# Reading a minibinder interface on a bacterial prolyl isomerase

The target is a peptidyl-prolyl cis-trans isomerase from Pseudomonadota, a type of enzyme that speeds rotation about the peptide bond preceding proline. The site spans a hydrophobic pocket with acidic residues at its rim, exposed strands, and neighbouring loops.

Target sequence: MKELPVDQGTRVTLHFALKFSDGEVIDSTFEKEPATLEIGDDNLPENFEAYLMGMKAGDRNSYEVPPEKAFGQHNPNNVQTFKRSEFSADMVLEKGVMISFADARQSELPGVVSRVEGDQVEVDFNHPLAGRTLTFEVEIIDVEPVGQSH

Starting sequence of the 63-residue, three-helix minibinder: GRPKKEFQKLRIKAKRMLDNGEITEEEFVEIMREKFKEIYEKSGGKAYPLFIFALVRYFLLRQ

Predicted starting complex, target first:
């Protein structure tokens, strides 16, 4: 088998870029070393991994990934307003600042400050890329089998 | 939930060290990636390593 397609049981070496729909680059490997992953290892979300299936070394593709396949629609119910007094006095609170929040069960949730007005602090608990259409650019460098055939 | 200052303090310290040349960009990304992964796992979500790198580079390094 000379040209393995990306499939279950393969290890894939690839270049990728993730961009907003206007072309702004979020991250890219094209200027540096490619990434290596095994299909199913959770390096990529399943919907992104699905775009790789069937590709072979040398293949290049660009995918437009709508929110429902990326990180979901932005849900305004995941935006919560806090009073400034709920934060330590020494915390920096401005739009774009990421803060982790603990709940009663010691779970943690990241949130991003979306607005500060007076003593009101609005925090968005959506995924930072929720509601965004993304461009996922891929170049497959190598595909090889992983481990035993059993 | 109750806001925790540890994440912001870590980001501020790591960014200062980066700006002062005490650590490299890769070291900053690794520090913040490990913290981000920890938070996502505590939330019950999956940490997607390649996309955690992307989030750290875009939202914490550049922003």
């Amino acid at each position: 088998m000379k040209e393995l397609p990306v499939d279950q049981g393969t290890r894939v070496t690839l270049h990728f870029a993730l961009k907003f729909s206007d072309g702004e680059v979020i991250d890219s490997t094209f200027e540096k070393e490619p990434a290596t992953l095994e299909i199913g290892d959770d390096n990529l979300p399943e919907n992104f991994e699905a775009y790789l299936m069937g590709m072979k070394a040398g293949d290049r593709n660009s995918y437009e990934v709508p929110p429902e396949k990326a990180f979901g629609q932005h849900n305004p119910n995941n935006v919560q307003t806090f009073k400034r007094s709920e934060f330590s006095a020494d915390m920096v609170l401005e739009k774009g600042v990421m803060i982790s929040f603990a709940d009663a069960r010691q779970s943690e949730l990241p949130g991003v400050v979306s607005r500060v007005e007076g003593d009101q602090v609005e925090v968005d608990f959506n995924h930072p890329l929720a509601g965004r259409t993304l461009t996922f650019e891929v170049e497959i460098i190598d595909v090889e089998p992983v481990g035993q055939s059993h | 939930g109750r806001p925790k200052k540890e994440f912001q303090k870590l980001r501020i310290k790591a960014k200062r060290m980066l700006d002062n040349g005490e650590i490299t960009e890769e070291e900053f990304v690794e520090i913040m990636r490990e913290k981000f992964k920890e938070i996502y796992e505590k939330s019950g979500g999956k940490a997607y390593p390649l996309f955690i790198f992307a989030l750290v580079r875009y939202f914490l390094l550049r922003q």

None of these binders has been made or tested, and all structures and outcomes are computed.

At the start, the binder's third helix sets Leu50 and Phe51 against the pocket, which includes target Phe16, Leu18, Leu44, Phe48 and Phe71. The binder's first two helices lie over the strands carrying target Met98, Glu108 and Pro110. Each design below edits the parent sequence, meaning the best sequence so far, and is compared with it.

## Gly45→Arg

Our model estimates that Gly45→Arg boosts binding. Glycine, in the loop before the binder's third helix, has no lasting contact with the target, whereas arginine rests against target Leu109. Other contacts appear too, including binder Leu55 with target Pro128. The gain may come from added packing or from a loop less flexible without glycine. The edit carries forward.

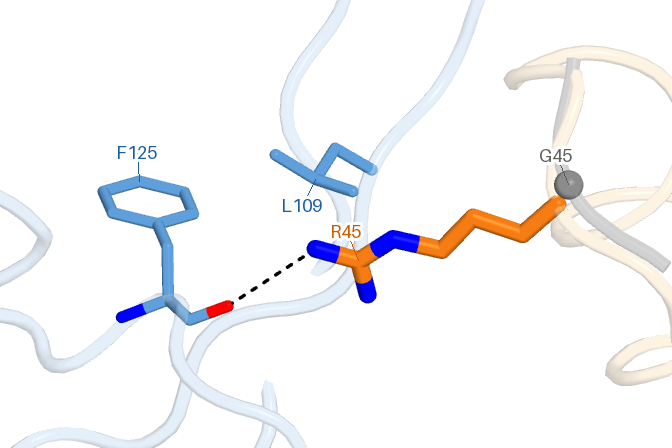
Gly45→Arg, with the old residue in gray, the new side chain in orange, and target Leu109 and Phe125 in blue. In every panel, a dashed line is a polar contact in that particular model; the discussion ignores those that don't recur across predictions.

## Phe36→Trp + Ala54→Asn

With Phe36→Trp + Ala54→Asn, the predicted binding ranks far below that of the parent sequence. In the second helix, tryptophan keeps phenylalanine's contact with target Met98 and adds Pro128. In the third, asparagine keeps alanine's contact with target Asp27 and adds Ile26. Meanwhile binder Phe7, Ile39 and Leu60 lose contacts, although others form. The larger side chains may shift how the binder sits, but their effects cannot be separated here. Both are dropped.

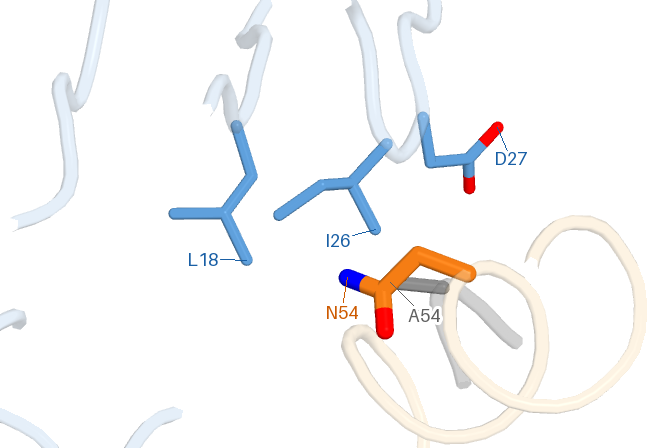
Ala54→Asn beside target Leu18, Ile26 and Asp27.

## Tyr48→Leu

For the Tyr48→Leu variant, the interface is predicted to bind worse. The binder's loop tyrosine lies against target Leu44 and Pro45. Leucine keeps Pro45 but trades Leu44 for target Asp42, which binder Lys46 stops packing against. A branched hydrocarbon is plausibly a poor neighbour for that carboxylate, and the parent sequence keeps tyrosine.

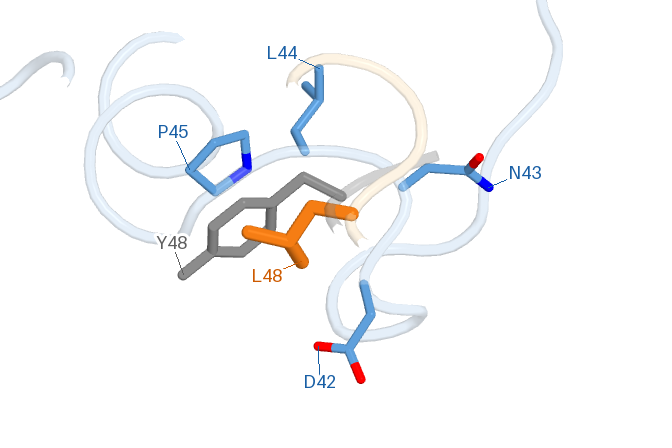
Tyr48→Leu with target Asp42, Asn43, Leu44 and Pro45.

## Tyr40→Phe

For this binder, Tyr40→Phe is expected to help binding. The edit removes only a hydroxyl from the second helix. The ring stays on target Pro110 and also reaches His127, while binder Ser43 gains a backbone hydrogen bond with target Glu108 and packing with Leu109. Binder Lys4 and Ile39 give up some packing. Losing the hydroxyl may let the end of the helix settle more comfortably. Phe40 joins the parent sequence.

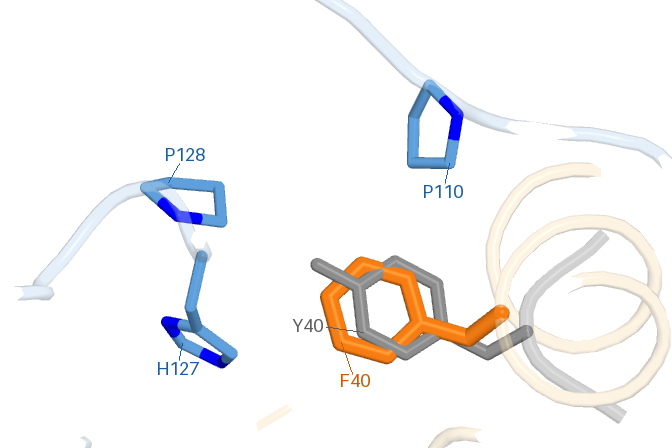
Tyr40→Phe near target Pro110, His127 and Pro128.

## Phe40→Tyr + Phe53→Lys

Against the target, the Phe40→Tyr + Phe53→Lys form is predicted to perform on a par with the parent sequence. Either ring at binder position 40 touches target Pro110 and His127, and either residue at 53, in the third helix, only grazes target Asp27. Since tyrosine ranks lower in the previous comparison, lysine may be offsetting its return, but the contacts do not show how. Neither edit is kept from this design.

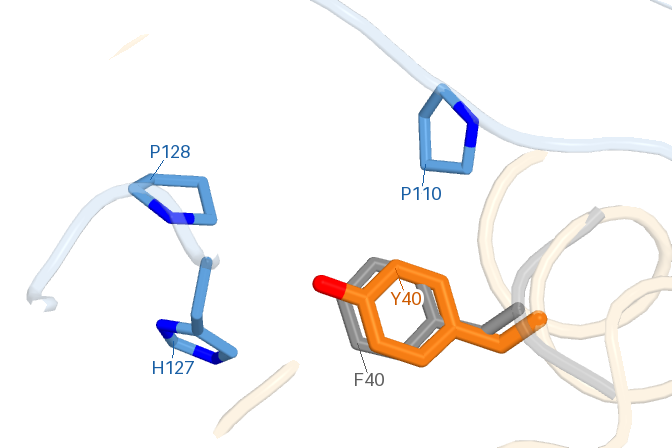
Phe40→Tyr near target Pro110, His127 and Pro128.

## Leu55→Tyr

Our model estimates that Leu55→Tyr greatly diminishes binding. This leucine in the binder's third helix nestles against target His127 and Leu129. Tyrosine meets target Met98 and Pro128 instead, and binder Leu60 loses touch with Met98. The long, rigid ring probably cannot occupy leucine's niche, and its new contacts seem a poor substitute. Leucine stays.

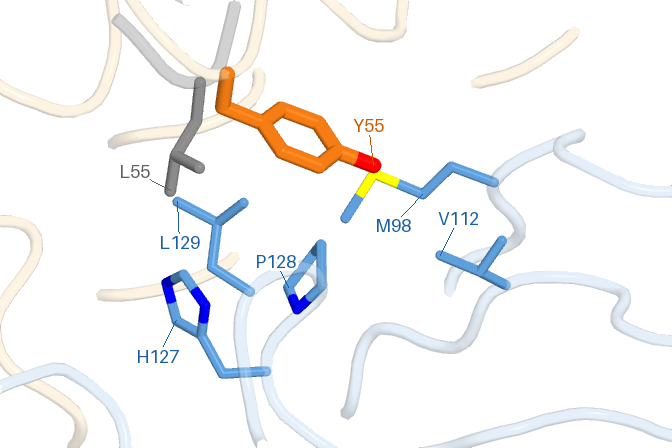
Leu55→Tyr among target Met98, Val112, His127, Pro128 and Leu129.

## Leu55→Asn

With Leu55→Asn, the binder is predicted to rank far below the parent sequence. Asparagine is close to leucine in size but polar, and it replaces the packing on target His127 and Leu129 with a hydrogen bond to His127. That bond probably fails to repay the cost of stripping water from the amide. Read alongside tyrosine, this suggests that both shape and hydrophobicity matter here. The edit is discarded.

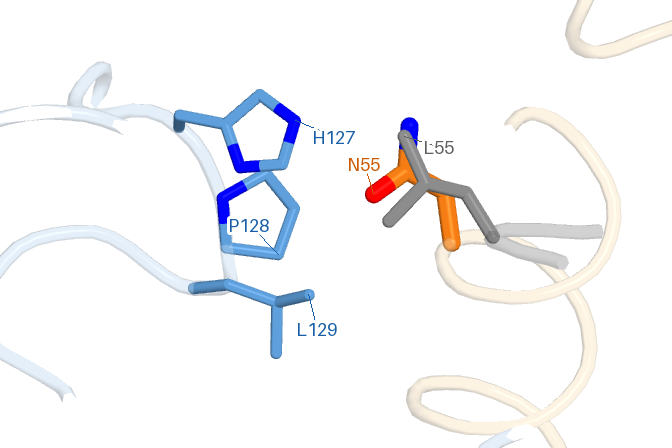
Leu55→Asn beside target His127, Pro128 and Leu129.

## Ile39→Tyr

For the Ile39→Tyr variant, the modelled interface binds worse. From the binder's second helix, isoleucine contacts target Glu108 and Pro110. Tyrosine leaves Pro110, lies against target Ser100 and Glu108, and hydrogen bonds to the glutamate. A hydrogen bond that competes with water may be worth less than nonpolar contact with the proline ring. The parent sequence is unchanged.

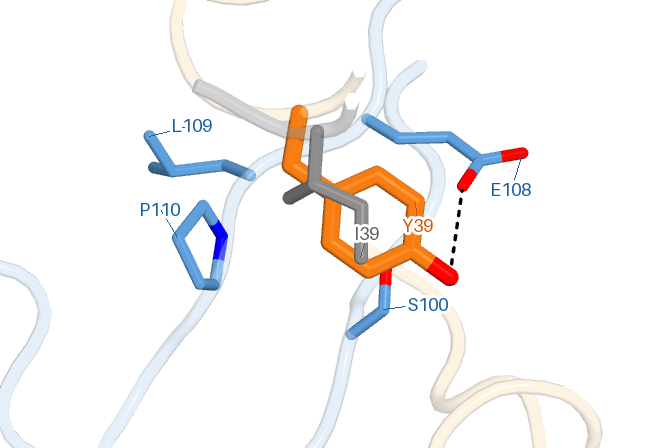
Ile39→Tyr with target Ser100, Glu108, Leu109 and Pro110.

## Phe7→Leu + Phe53→Lys

For this binder, Phe7→Leu + Phe53→Lys is predicted to help binding. In the first helix, leucine retains phenylalanine's contact with target Met98 and adds Ile99. Binder Lys53, like the ring it replaces, hardly reaches target Asp27. Binder Lys4, Gln8 and Ile39 gain packing, while Phe59 and Leu60 lose some. Leucine may fit the strand more closely, and lysine may suit the acidic rim, but neither is examined alone. Both carry forward.

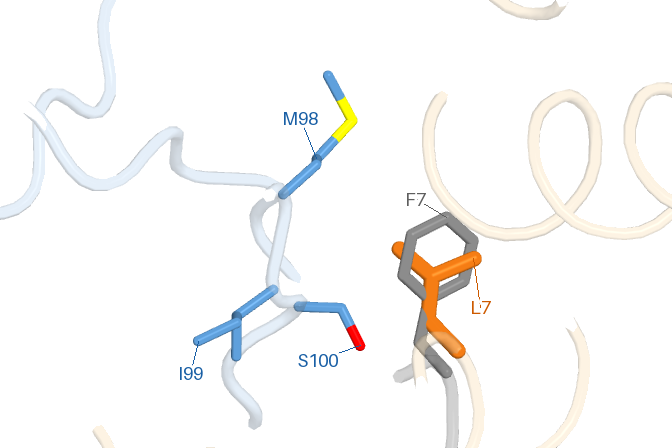
Phe7→Leu alongside target Met98, Ile99 and Ser100.

## Ala54→Asn

Against the target, the Ala54→Asn form is expected to perform worse than the parent sequence. Both residues touch target Asp27. Elsewhere, binder Phe40 loses target Pro128 and binder Leu55 gains target His127, hinting that the extra bulk nudges the helices. Asparagine therefore probably contributes to the larger drop seen with Phe36→Trp, although the parent sequences differ. Alanine is retained.

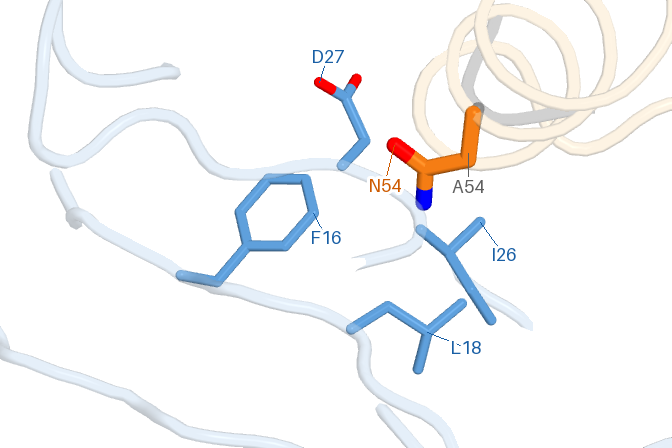
Ala54→Asn with target Phe16, Leu18, Ile26 and Asp27.

## Ala54→Phe

Our model estimates that Ala54→Phe diminishes binding. Where alanine touches only target Asp27, the ring also reaches Leu18, Phe20, Ile26 and Leu129. Farther along the helix, however, hydrogen bonds disappear between binder Tyr58 and target Glu24, and between binder Arg62 and the backbone of target Ile26. The ring may wedge the helix away from the rim, so richer local packing can mislead. The edit is dropped.

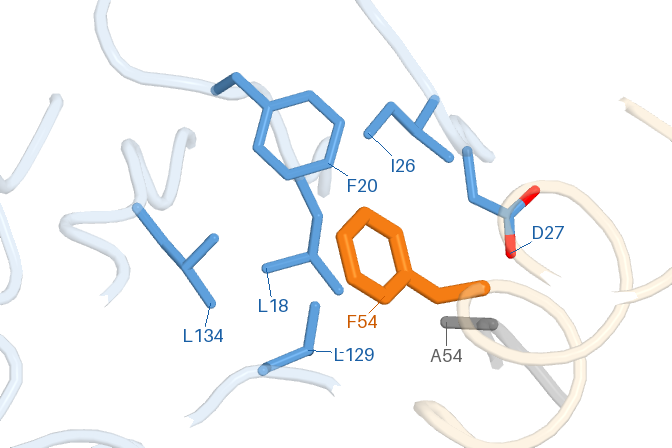
Ala54→Phe among target Leu18, Phe20, Ile26, Asp27 and Leu129.

## Phe36→Leu

With Phe36→Leu, the predicted binding ranks above that of the parent sequence. Both side chains reach from the second helix to target Met98, so the contacts do not explain the gain. A smaller hydrophobic residue may simply fit better. That would agree with the result for the design containing Trp36, though it carries another edit too. Leu36 enters the parent sequence.

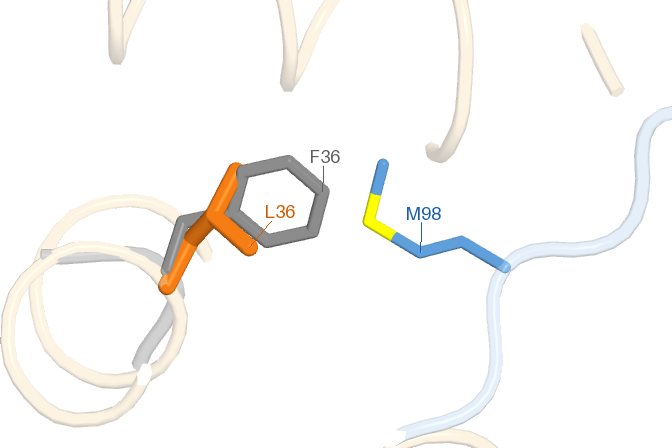
Phe36→Leu next to target Met98.

## Arg45→Tyr

For the Arg45→Tyr variant, the interface is predicted to bind about as well as before. In the current parent sequence, the loop arginine hydrogen bonds to the backbone of target Phe125 and leans on His127. Tyrosine preserves both interactions, adding contact with target Pro110 and a hydrogen bond to the His127 backbone. These extras bring no evident advantage, and arginine stays.

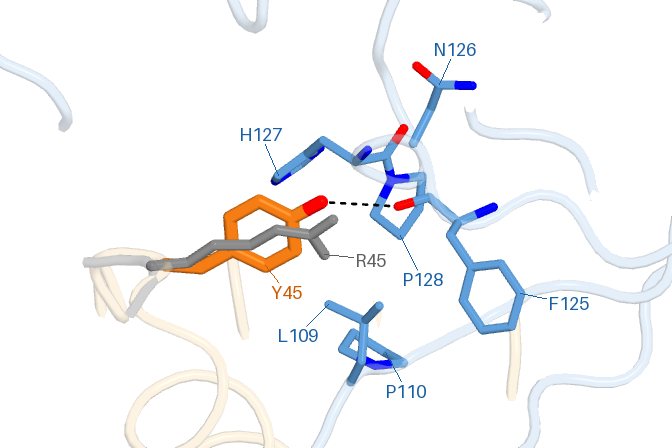
Arg45→Tyr near target Pro110, Phe125 and His127.

## Tyr48→Phe

For this binder, Tyr48→Phe is computed to be roughly binding-neutral. Either ring covers target Leu44 and Pro45 from the binder's loop, which suggests that the hydroxyl contributes little. The same chemical change is favored at binder position 40, a reminder that an edit's value depends on its surroundings. Tyrosine remains.

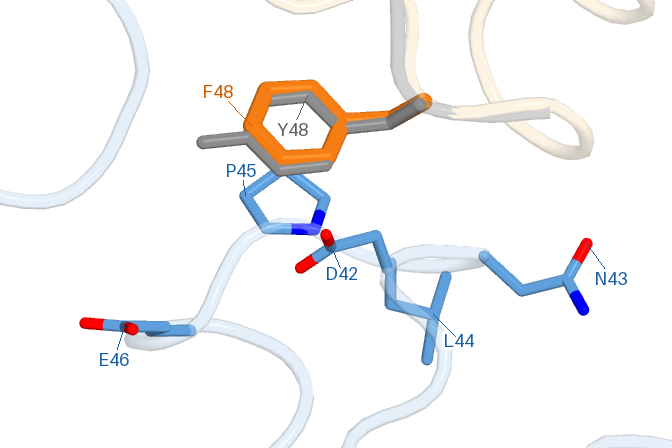
Tyr48→Phe beside the target stretch that includes Leu44 and Pro45.

## Arg2→Lys

Against the target, the Arg2→Lys form is expected to perform on a par with the parent sequence. Near the binder's amino terminus, both residues form a backbone-to-backbone hydrogen bond with target Ala102. That bond uses no side-chain atoms, which probably explains why swapping one positive residue for another matters little. The edit is not adopted.

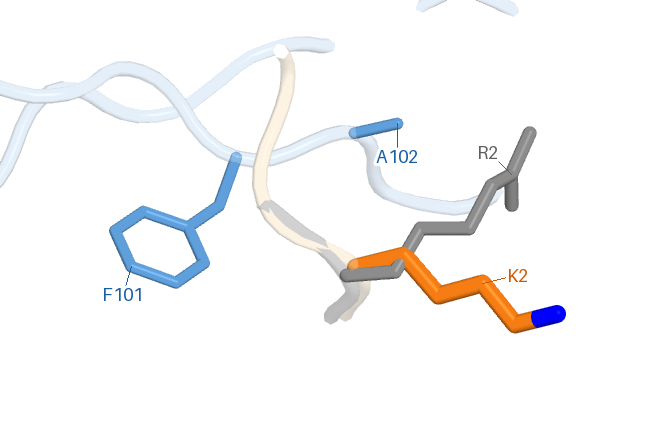
Arg2→Lys alongside target Phe101 and Ala102.

## Tyr48→Asn

Our model estimates that Tyr48→Asn leaves binding essentially unchanged. Asparagine keeps tyrosine's contacts with target Leu44 and Pro45 and adds hydrogen bonds to the backbone of Asp42 and Leu44. These may compensate for its smaller surface, so a ring appears optional. The tolerated residues all keep the Leu44 contact that leucine loses in an earlier background. The parent sequence still keeps tyrosine.

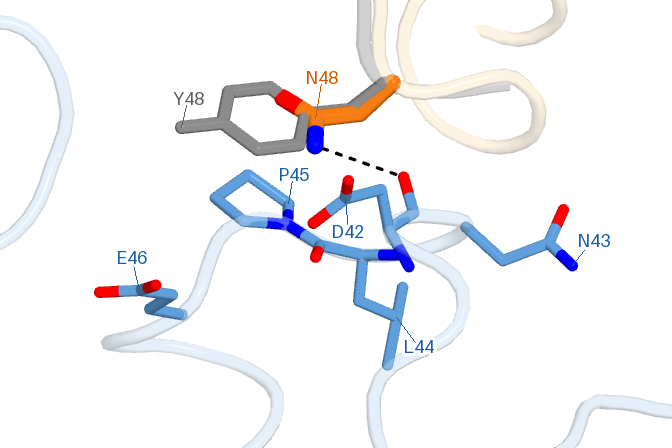
Tyr48→Asn with target Asp42, Asn43, Leu44 and Pro45.

## Gln8→Trp

With Gln8→Trp, the binder is predicted to rank alongside the parent sequence. In the first helix, glutamine lies against target Met91 and Val92 and hydrogen bonds to the Val92 backbone. Tryptophan keeps the packing but gives up the bond. Its broader nonpolar surface may balance that loss. Glutamine is retained.

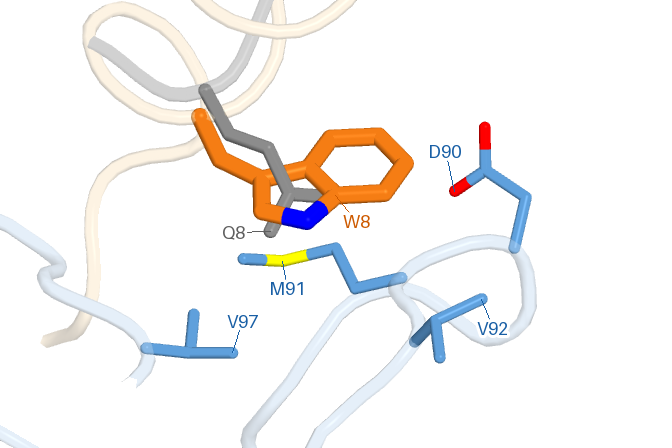
Gln8→Trp near target Asp90, Met91, Val92 and Val97.

## Gln63→Arg

For the Gln63→Arg variant, the modelled interface binds much the same. The binder's terminal glutamine touches target Gly96 and Val97. Arginine keeps Gly96 and exchanges Val97 for a salt bridge with target Glu94. A charge pair at a chain end is often mobile and screened by water, which may limit its worth here. The edit is left out.

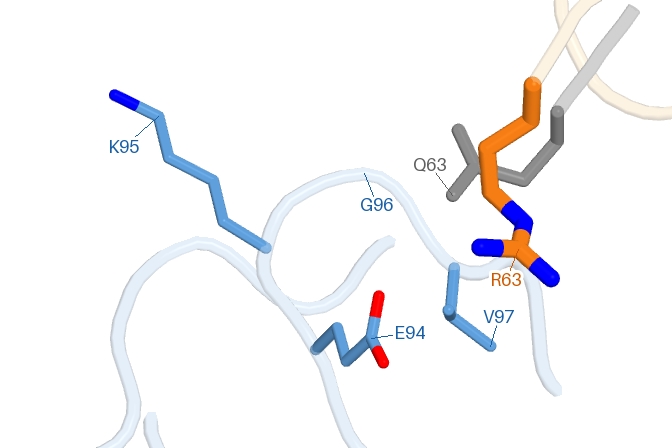
Gln63→Arg beside target Glu94, Lys95, Gly96 and Val97.

## Arg45→Ser

For this binder, Arg45→Ser is predicted to be about neutral for binding. Serine gives up arginine's interactions with target Phe125 and His127 and finds no stable partner, while binder Leu55 picks up His127. With arginine, tyrosine and serine ranking alike, the earlier gain may owe more to replacing a flexible glycine than to any particular contact. Arginine stays.

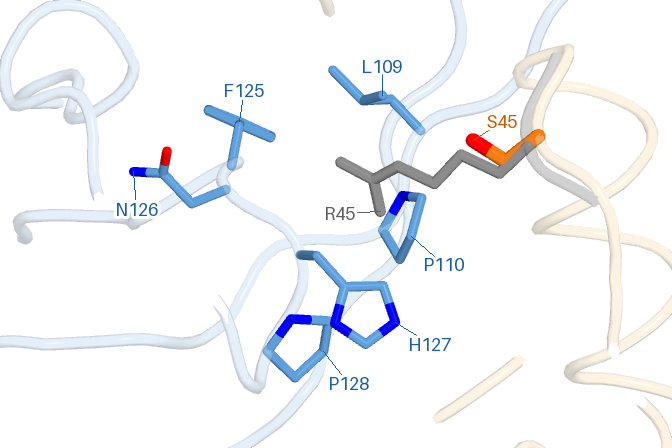
Arg45→Ser near target Leu109, Phe125 and His127.

## The resulting sequence

The best design overall carries Phe7→Leu + Phe36→Leu + Tyr40→Phe + Gly45→Arg + Phe53→Lys. Its predicted binding ranks far above the start's, and its interface is modelled with confidence.

Final sequence: GRPKKELQKLRIKAKRMLDNGEITEEEFVEIMREKLKEIFEKSGRKAYPLFIKALVRYFLLRQ

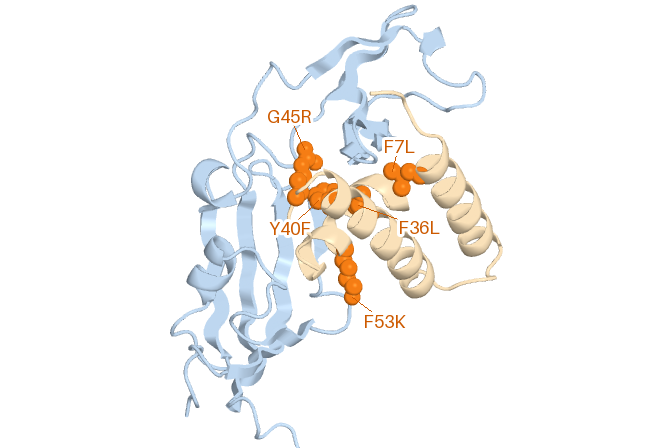
The whole final complex, with the target in pale blue, the binder in pale orange, and side chains that differ from the start as orange spheres.

## What this target wants from a binder

In the predicted complex, binder Leu50 and Phe51 supply hydrophobic side chains to the pocket. At the rim, binder Arg57 pairs with target Asp27, binder Tyr58 hydrogen bonds to target Glu24, and binder Arg62 holds the target backbone at Val25 and Ile26. Binder Lys4, Lys5, Lys42 and Lys46 meet acidic partners. These positions are never varied, so their importance is inferred from contacts alone.

Among the edited binder positions, the predictions favor moderately sized nonpolar side chains over the target's strands: leucine at 36 against target Met98, and isoleucine at 39 and phenylalanine at 40 against target Pro110. They favor leucine at 7 together with lysine at 53, and in the third helix, a small alanine at 54 and leucine at 55. Position 45 accepts arginine, tyrosine or serine, and 48 accepts tyrosine, phenylalanine or asparagine. Positions 2, 8 and 63 tolerate the replacements tried.

The predictions argue most strongly against tyrosine or asparagine at binder position 55, and also against added bulk at 54, tyrosine at 39, leucine at 48 and glycine at 45. Overall, they seem to favor side chains that let the helices sit snugly over those that merely reach more of the target.